# Antibody Fv substitutions against a non-haem dioxygenase N-terminal domain-containing protein

The starting design is an antibody Fv that lies across the strands of its target, a non-haem dioxygenase N-terminal domain-containing protein (possibly one domain of it). All structures and binding effects are predictions from modelled interfaces, not measurements.

Target: MGIEYKIKFVMPMDFDPSALLRKLPSPIERSAMAEIYNYAVESDGFYFVDHLVNREIASVALRLFIDEALTHSPSIQIIEP

Starting design: VH: EVQLQQSGAELVKPGASVKLSCTASGFDITLFTMHWVKQRPEQGLEWIGRITIYNGFIKYDPKFQGKATITADTSSNTAYLQLSSLTSEDTAVYYCARWYGKTYWGQGTTLTVSS VL: DIVLTQSQKFMSTSVGDRVSVTCKASQNIDTSLAWYQQKPGQSPKALIYSASQRYSGVPDRFTGSGSGTDFTLTISNVQSEDLAEYFCQQSNSLPYTFGGGTKLEIK

Numbering runs sequentially along each chain. Binder residues are marked VH or VL, and unmarked residues belong to the target.

CDR-H2 covers the stretch from Asn38 to Glu42, while VH Arg50, VH Lys59 and VL Asp30 form salt bridges with Glu42, Glu4 and Lys8, respectively. CDR-L3 hydrogen bonds to Lys6, Lys8, Glu42 and Asp44, and the CDR-L2 region meets the loop around Met13. Each variant is compared with its parent, the best design so far.

## 1. VH T52A

In CDR-H2, VH Thr52 rests against Tyr39 and hydrogen bonds to its backbone. In silico, the alanine variant's affinity improves, and it becomes the parent. VH Ala52 contacts Ala40, VH Asn55 takes over the Tyr39 backbone bond, and VH Tyr54 bonds to the Val41 backbone. The smaller side chain probably lets its neighbours settle against the strand.

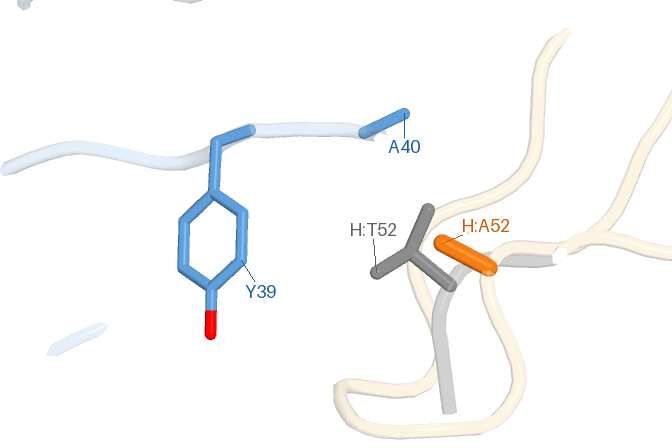
VH T52A beside Tyr39 and Ala40, with the old side chain gray, the new one orange and target residues blue. The close-ups each come from a single predicted structure, whose polar contacts are dashed; the text counts only contacts that most of the models share.

## 2. VH Y54H with VL N92G and Y96P

VH Tyr54 contacts Leu21 and Tyr39 through Val41. In CDR-L3, VL Asn92 and VL Tyr96 hydrogen bond to Lys8 and Glu42, respectively. The predicted interaction loses much of its strength, and no reliable binding geometry emerges. Glycine and proline cannot make those side-chain bonds and may reshape the loop.

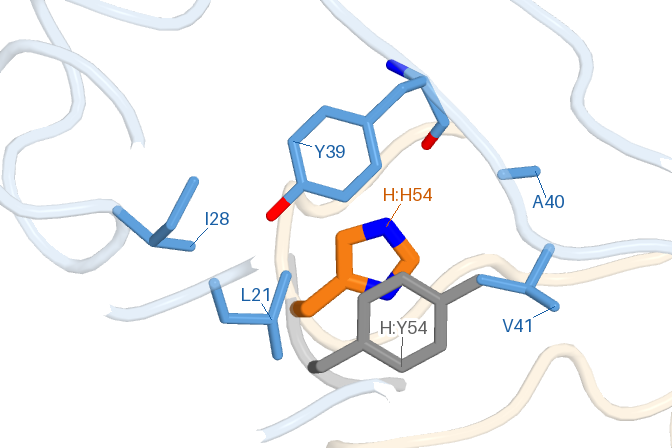
VH Y54H, laid onto the parent's pose, near Leu21, Tyr39, Ala40 and Val41.

## 3. VH F32Y, N55Y and Y100V

VH Phe32 in CDR-H1 has no stable contact, VH Asn55 bonds to Asn38 and Tyr39, and VH Tyr100 in CDR-H3 touches Phe15 and Val41. Together, the substitutions are predicted to help binding and are carried forward. VH Tyr32 reaches Pro17, and VH Val100 meets Val41 and Glu42. VH Tyr55 spreads across Arg30, Met33, Ala34 and Tyr37 through Tyr39, hydrogen bonding to Tyr37. This broader coverage may contribute.

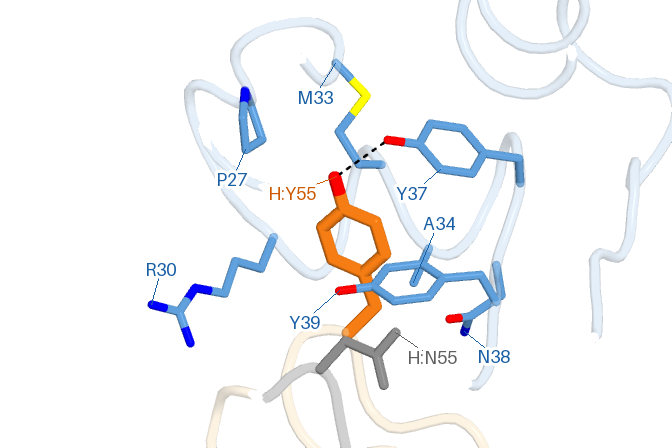
VH N55Y among Arg30, Met33, Ala34, Tyr37, Asn38 and Tyr39.

## 4. VH Y55W with VL S32R and S50P

VH Tyr55 covers the Tyr37 patch, VL Ser32 in CDR-L1 bonds to Lys8 and Asp44, and VL Ser50 in CDR-L2 grazes Asp44. The variant is predicted to bind far worse, and its placement is uncertain. Arginine may be too large and too positive beside Lys8, although tryptophan or proline could also be responsible.

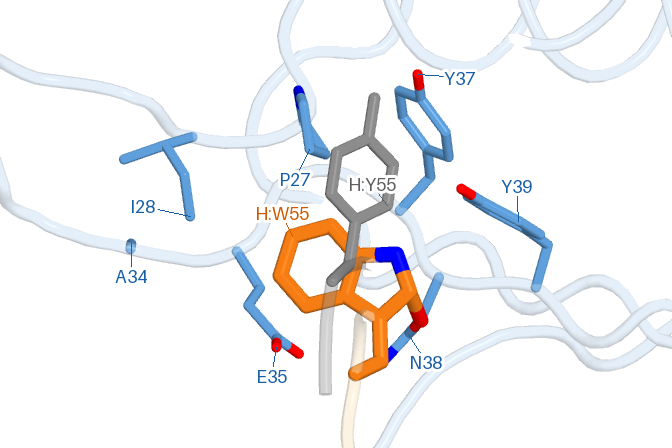
VH Y55W near Pro27, Ala34, Tyr37, Asn38 and Tyr39.

## 5. VH Y54D and V100Y with VL Y49M and S56F

VH Tyr54 contacts Leu21, Arg30 and Tyr39, and VH Val100 contacts Val41 and Glu42. Framework residue VL Tyr49 bonds to the Met11 backbone and touches Met13, which VL Ser56 skims. The predicted result is much weaker binding, with no dependable pose. Placing aspartate against nonpolar Leu21 is one plausible cost.

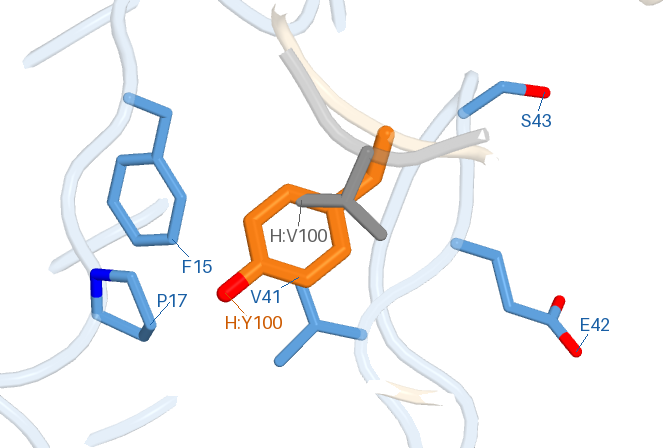
VH V100Y near Phe15, Pro17, Val41 and Glu42.

## 6. VH Y55E, V100I and G101L

VH Tyr55 covers the Tyr37 patch, VH Val100 sits against Val41 and Glu42, and VH Gly101 lies lightly along Met11 through Met13. With these substitutions, predicted recognition deteriorates sharply, and the complex cannot be modelled reliably. Glutamate gives up the ring's packing, and the larger CDR-H3 residues may crowd the interface.

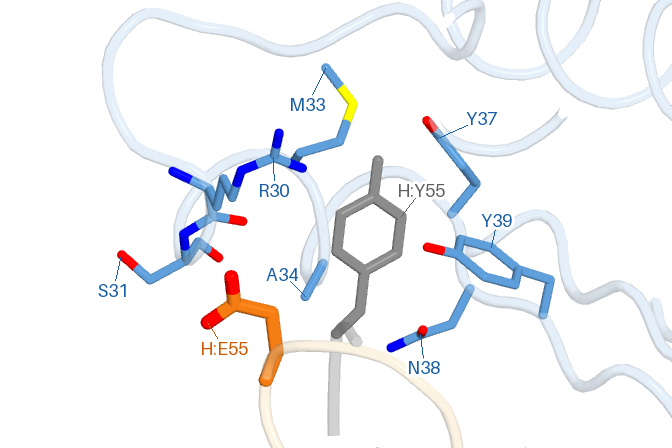
VH Y55E near Arg30, Met33, Tyr37, Asn38 and Tyr39.

## 7. VH Y55S

VH Tyr55 spans Arg30, Met33, Ala34 and Tyr37 through Tyr39. In silico, affinity declines with serine in its place. VH Ser55 bonds to Asn38 and the Tyr39 backbone, much as the original asparagine does, but misses the wider patch. This isolated change suggests that the ring's coverage is worth more than those bonds.

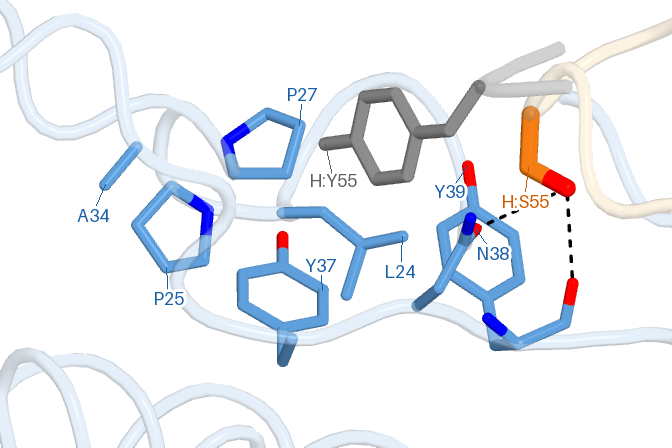
VH Y55S near Ala34, Tyr37, Asn38 and Tyr39.

## 8. VH Y32H with VL Y55R, S91D and L94F

VH Tyr32 touches Pro17, VL Tyr55 touches Met13, and VL Leu94 touches Tyr47. VL Ser91 bonds to Asp44 and, through its backbone, to Lys6. The modelled interaction loses strength. The Pro17 and Tyr47 contacts survive, but VL Arg55 only brushes Met13. VL Asp91 bonds to Ser43 yet sits close to Asp44, where like charges probably repel.

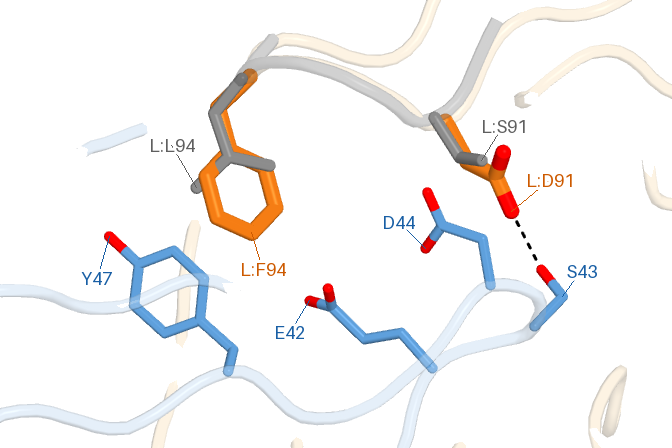
VL S91D and L94F near Glu42, Ser43, Asp44 and Tyr47.

## 9. VH Y54Q with VL I29E and S50A

VH Tyr54 lies against Leu21, Arg30 and Tyr39, while VL Ile29 and VL Ser50 graze Lys8 and Asp44, respectively. The combination is predicted to hurt binding greatly. VH Gln54 keeps Leu21 and bonds to Tyr39, but VL Glu29 forms no salt bridge with Lys8, and VL Tyr49 loses its Met11 bond. These modest shifts do not fully explain so large a drop.

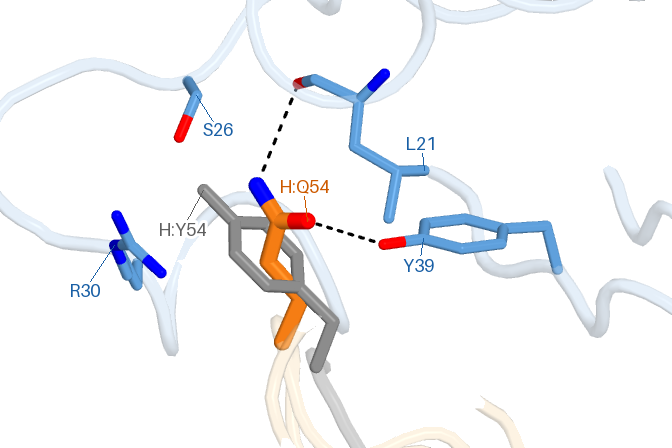
VH Y54Q near Leu21, Arg30 and Tyr39.

## 10. VH Y54Q and W99H with VL S56Y

Alongside the same VH Tyr54 substitution, this variant replaces VH Trp99, which skims Glu42 and Ser43, and VL Ser56, which skims Met13. It is predicted to bind worse. VH His99 gains a backbone bond with Ser43, and VL Tyr56 meets Met13. However, VH Gln54 makes little contact, and VH Tyr55 loses Arg30, Met33 and its Tyr37 bond. Looser CDR-H2 packing may outweigh the gains.

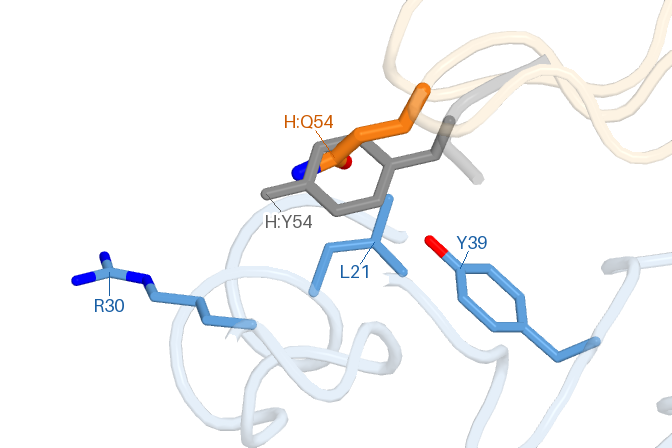
VH Y54Q beside Leu21, Arg30 and Tyr39.

## 11. VH L31V, G56L and K59E with VL S50Y

VH Leu31 contacts helical Ser18 and Leu21, and VH Lys59 pairs with Glu4 and touches Tyr47. VH Gly56 and VL Ser50 lie at the margins of Asn38 and Asp44, respectively. The variant is expected to bind much more weakly. The Fv adopts a different pose, with VL Tyr50 against Asp50, Leu52 and Arg55. Reversing the charge opposite Glu4 may help dislodge it.

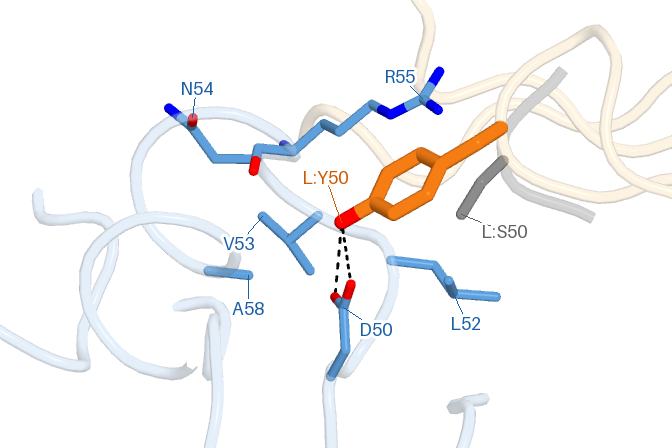
VL S50Y near Asp50, Leu52 and Arg55, with the parent laid onto the new pose.

## 12. VH Y54R, W99L and K102S

VH Tyr54 contacts Leu21, Arg30 and Tyr39, VH Trp99 grazes Glu42 and Ser43, and VH Lys102 shares a backbone bond with Met13. Predicted recognition improves with these substitutions, giving a new parent. VH Arg54 retains Leu21, plausibly through its long aliphatic stem. VH Tyr55 gains Pro27 and a backbone bond to Asn38, but VH Leu31 loses touch with the target helix and both new CDR-H3 residues make little contact. The contacts do not clearly explain the gain.

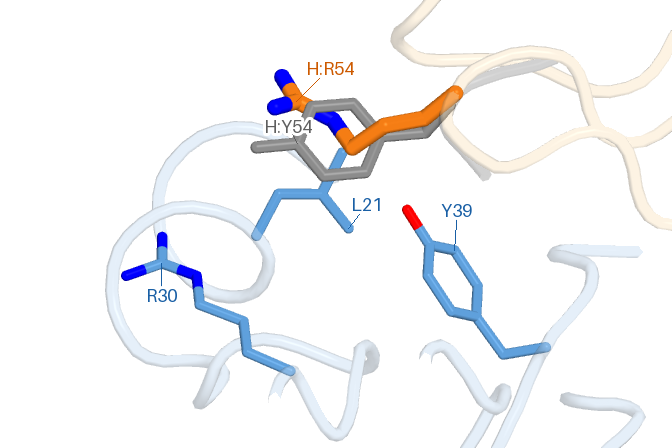
VH Y54R near Leu21, Arg30 and Tyr39.

## 13. VH R50M and F57Y with VL D30Y and Y55W

VH Arg50 and VL Asp30 form salt bridges with Glu42 and Lys8, respectively. VH Phe57 nestles among Asn38, Tyr39, Tyr47 and Val49, and VL Tyr55 skims Met13 and Ser43. In silico, affinity falls steeply, and no trustworthy pose is found. Removing the charges behind both bridges is a likely contributor.

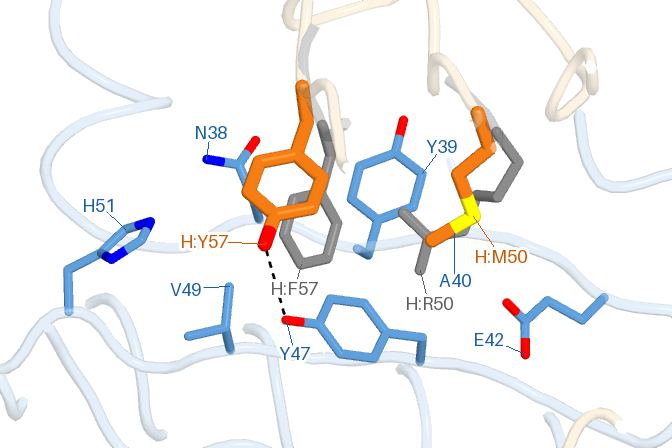
VH F57Y and R50M near Asn38, Tyr39, Glu42, Tyr47 and Val49.

## 14. VH I53V with VL Y49K, Q53K and Y55V

VH Ile53 has no stable contact. VL Tyr49 bonds to the Met11 backbone and touches Met11 and Met13, VL Gln53 touches Val10, and VL Tyr55 skims Met13 and Ser43. The modelled interaction gains strength, and these substitutions are kept. VL Lys49 and VL Val55 both meet Met13, VH Leu31 regains the helix, and VH Arg54 bonds to the Leu21 backbone. This closer fit may offset the lost Met11 bond and the one between VL Tyr96 and Glu42.

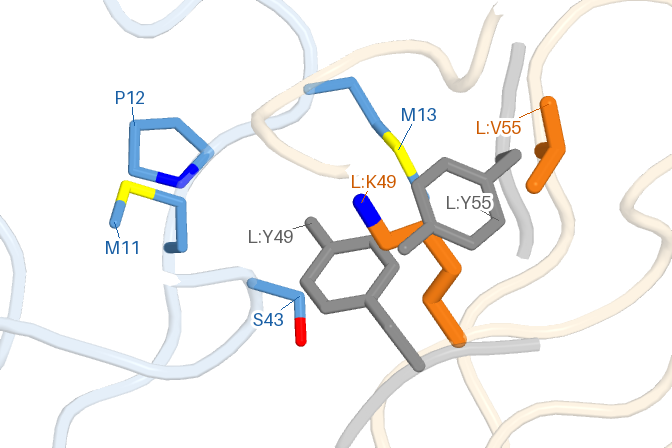
VL Y49K and Y55V near Met11, Pro12, Met13 and Ser43.

## 15. VL K49L, S91K and N92P

VL Lys49 contacts Met13, VL Ser91 bonds to Lys6, Ser43 and Asp44, and VL Asn92 bonds to Lys8. These changes are predicted to hurt binding severely, leaving the pose unresolved. Lysine may not fit the serine's niche, and proline removes a bonding side chain while constraining CDR-L3.

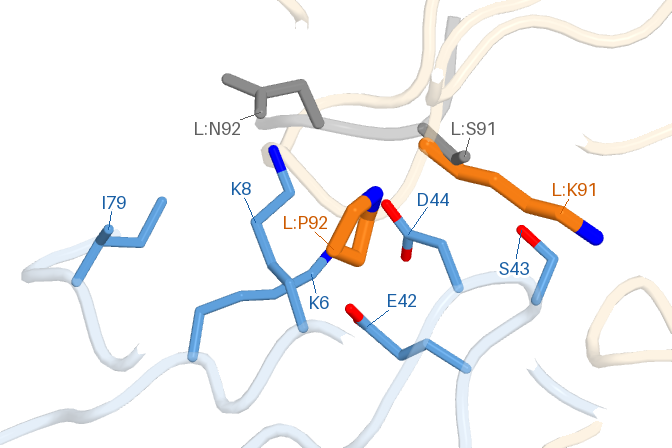
VL N92P and S91K, laid onto the parent's pose, near Lys6, Lys8, Ser43 and Asp44.

## 16. VH L31F and F57W with VL I29W and Y96V

VH Leu31 contacts Ser18 and Leu21, and VH Phe57 occupies the patch around Tyr47 and Val49. VL Ile29 grazes Lys8, while VL Tyr96 grazes Glu42 and Ser43. The variant is predicted to bind far worse and has no credible placement. The larger aromatic residues may overfill their sites, though none is tested alone.

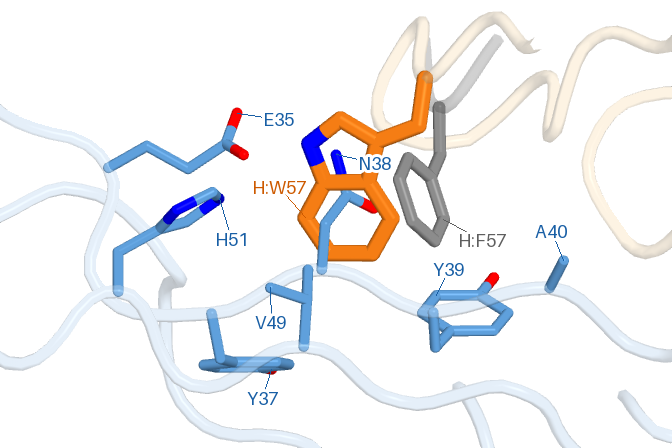
VH F57W, laid onto the parent's pose, near Asn38, Tyr39 and Val49.

## 17. VL S32N

VL Ser32 hydrogen bonds to both Lys8 and Asp44. With asparagine here, the predicted result is much weaker binding. VL Asn32 makes neither bond, VL Asp30 loses its Lys8 salt bridge, and VL Ser91 loses its bonds to Lys6 and Ser43. Even a slightly larger polar residue appears to disrupt this network.

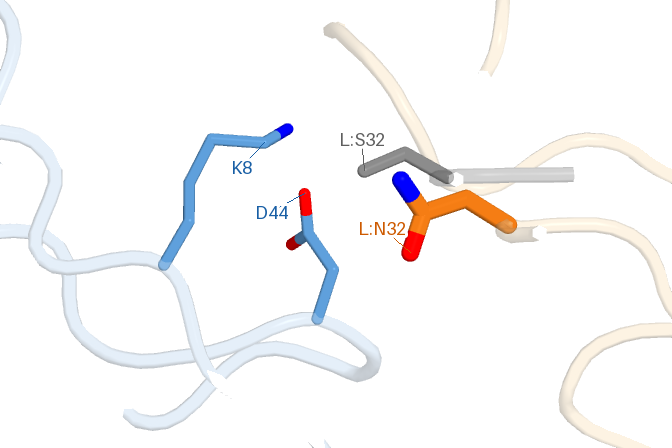
VL S32N beside Lys8 and Asp44.

## The best design and what the target favors

Variant 14 is the best design, with a confidently modelled interface and far better predicted binding than the start. It carries VH F32Y, T52A, I53V, Y54R, N55Y, W99L, Y100V and K102S, with VL Y49K, Q53K and Y55V.

Final design: VH: EVQLQQSGAELVKPGASVKLSCTASGFDITLYTMHWVKQRPEQGLEWIGRIAVRYGFIKYDPKFQGKATITADTSSNTAYLQLSSLTSEDTAVYYCARLVGSTYWGQGTTLTVSS VL: DIVLTQSQKFMSTSVGDRVSVTCKASQNIDTSLAWYQQKPGQSPKALIKSASKRVSGVPDRFTGSGSGTDFTLTISNVQSEDLAEYFCQQSNSLPYTFGGGTKLEIK

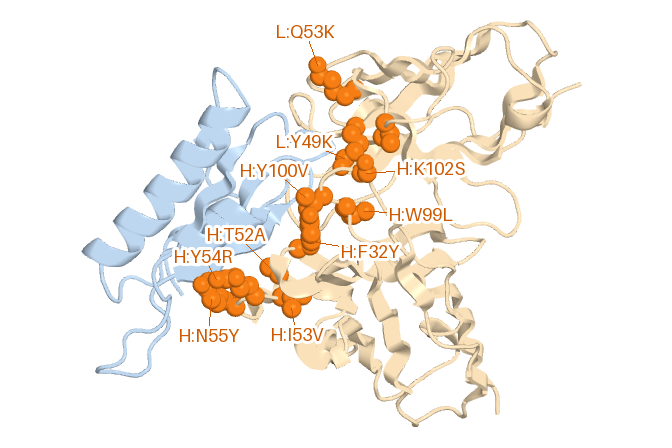
The final complex, with the target pale blue, the binder pale orange and side chains that differ from the start as orange spheres.

Single substitutions give the clearest guidance. The predictions favor a small alanine at VH 52 beside Ala40, a broad tyrosine at VH 55 over Tyr37 and Tyr39, and a compact serine at VL 32 between Lys8 and Asp44.

Combined substitutions give less certain support for the rest. The favored designs keep VH Arg50, VH Lys59 and VL Asp30 opposite the complementary charges of Glu42, Glu4 and Lys8, with polar VL Ser91 and VL Asn92 completing the network. They place VH Phe57 against Tyr47 and Val49, VH Leu31 and a long side chain at VH 54 against Leu21, and aliphatic surface against Met13. The predictions disfavor removing the salt bridges, putting acidic residues beside Asp44, introducing proline into CDR-L3 and adding bulk around Lys8.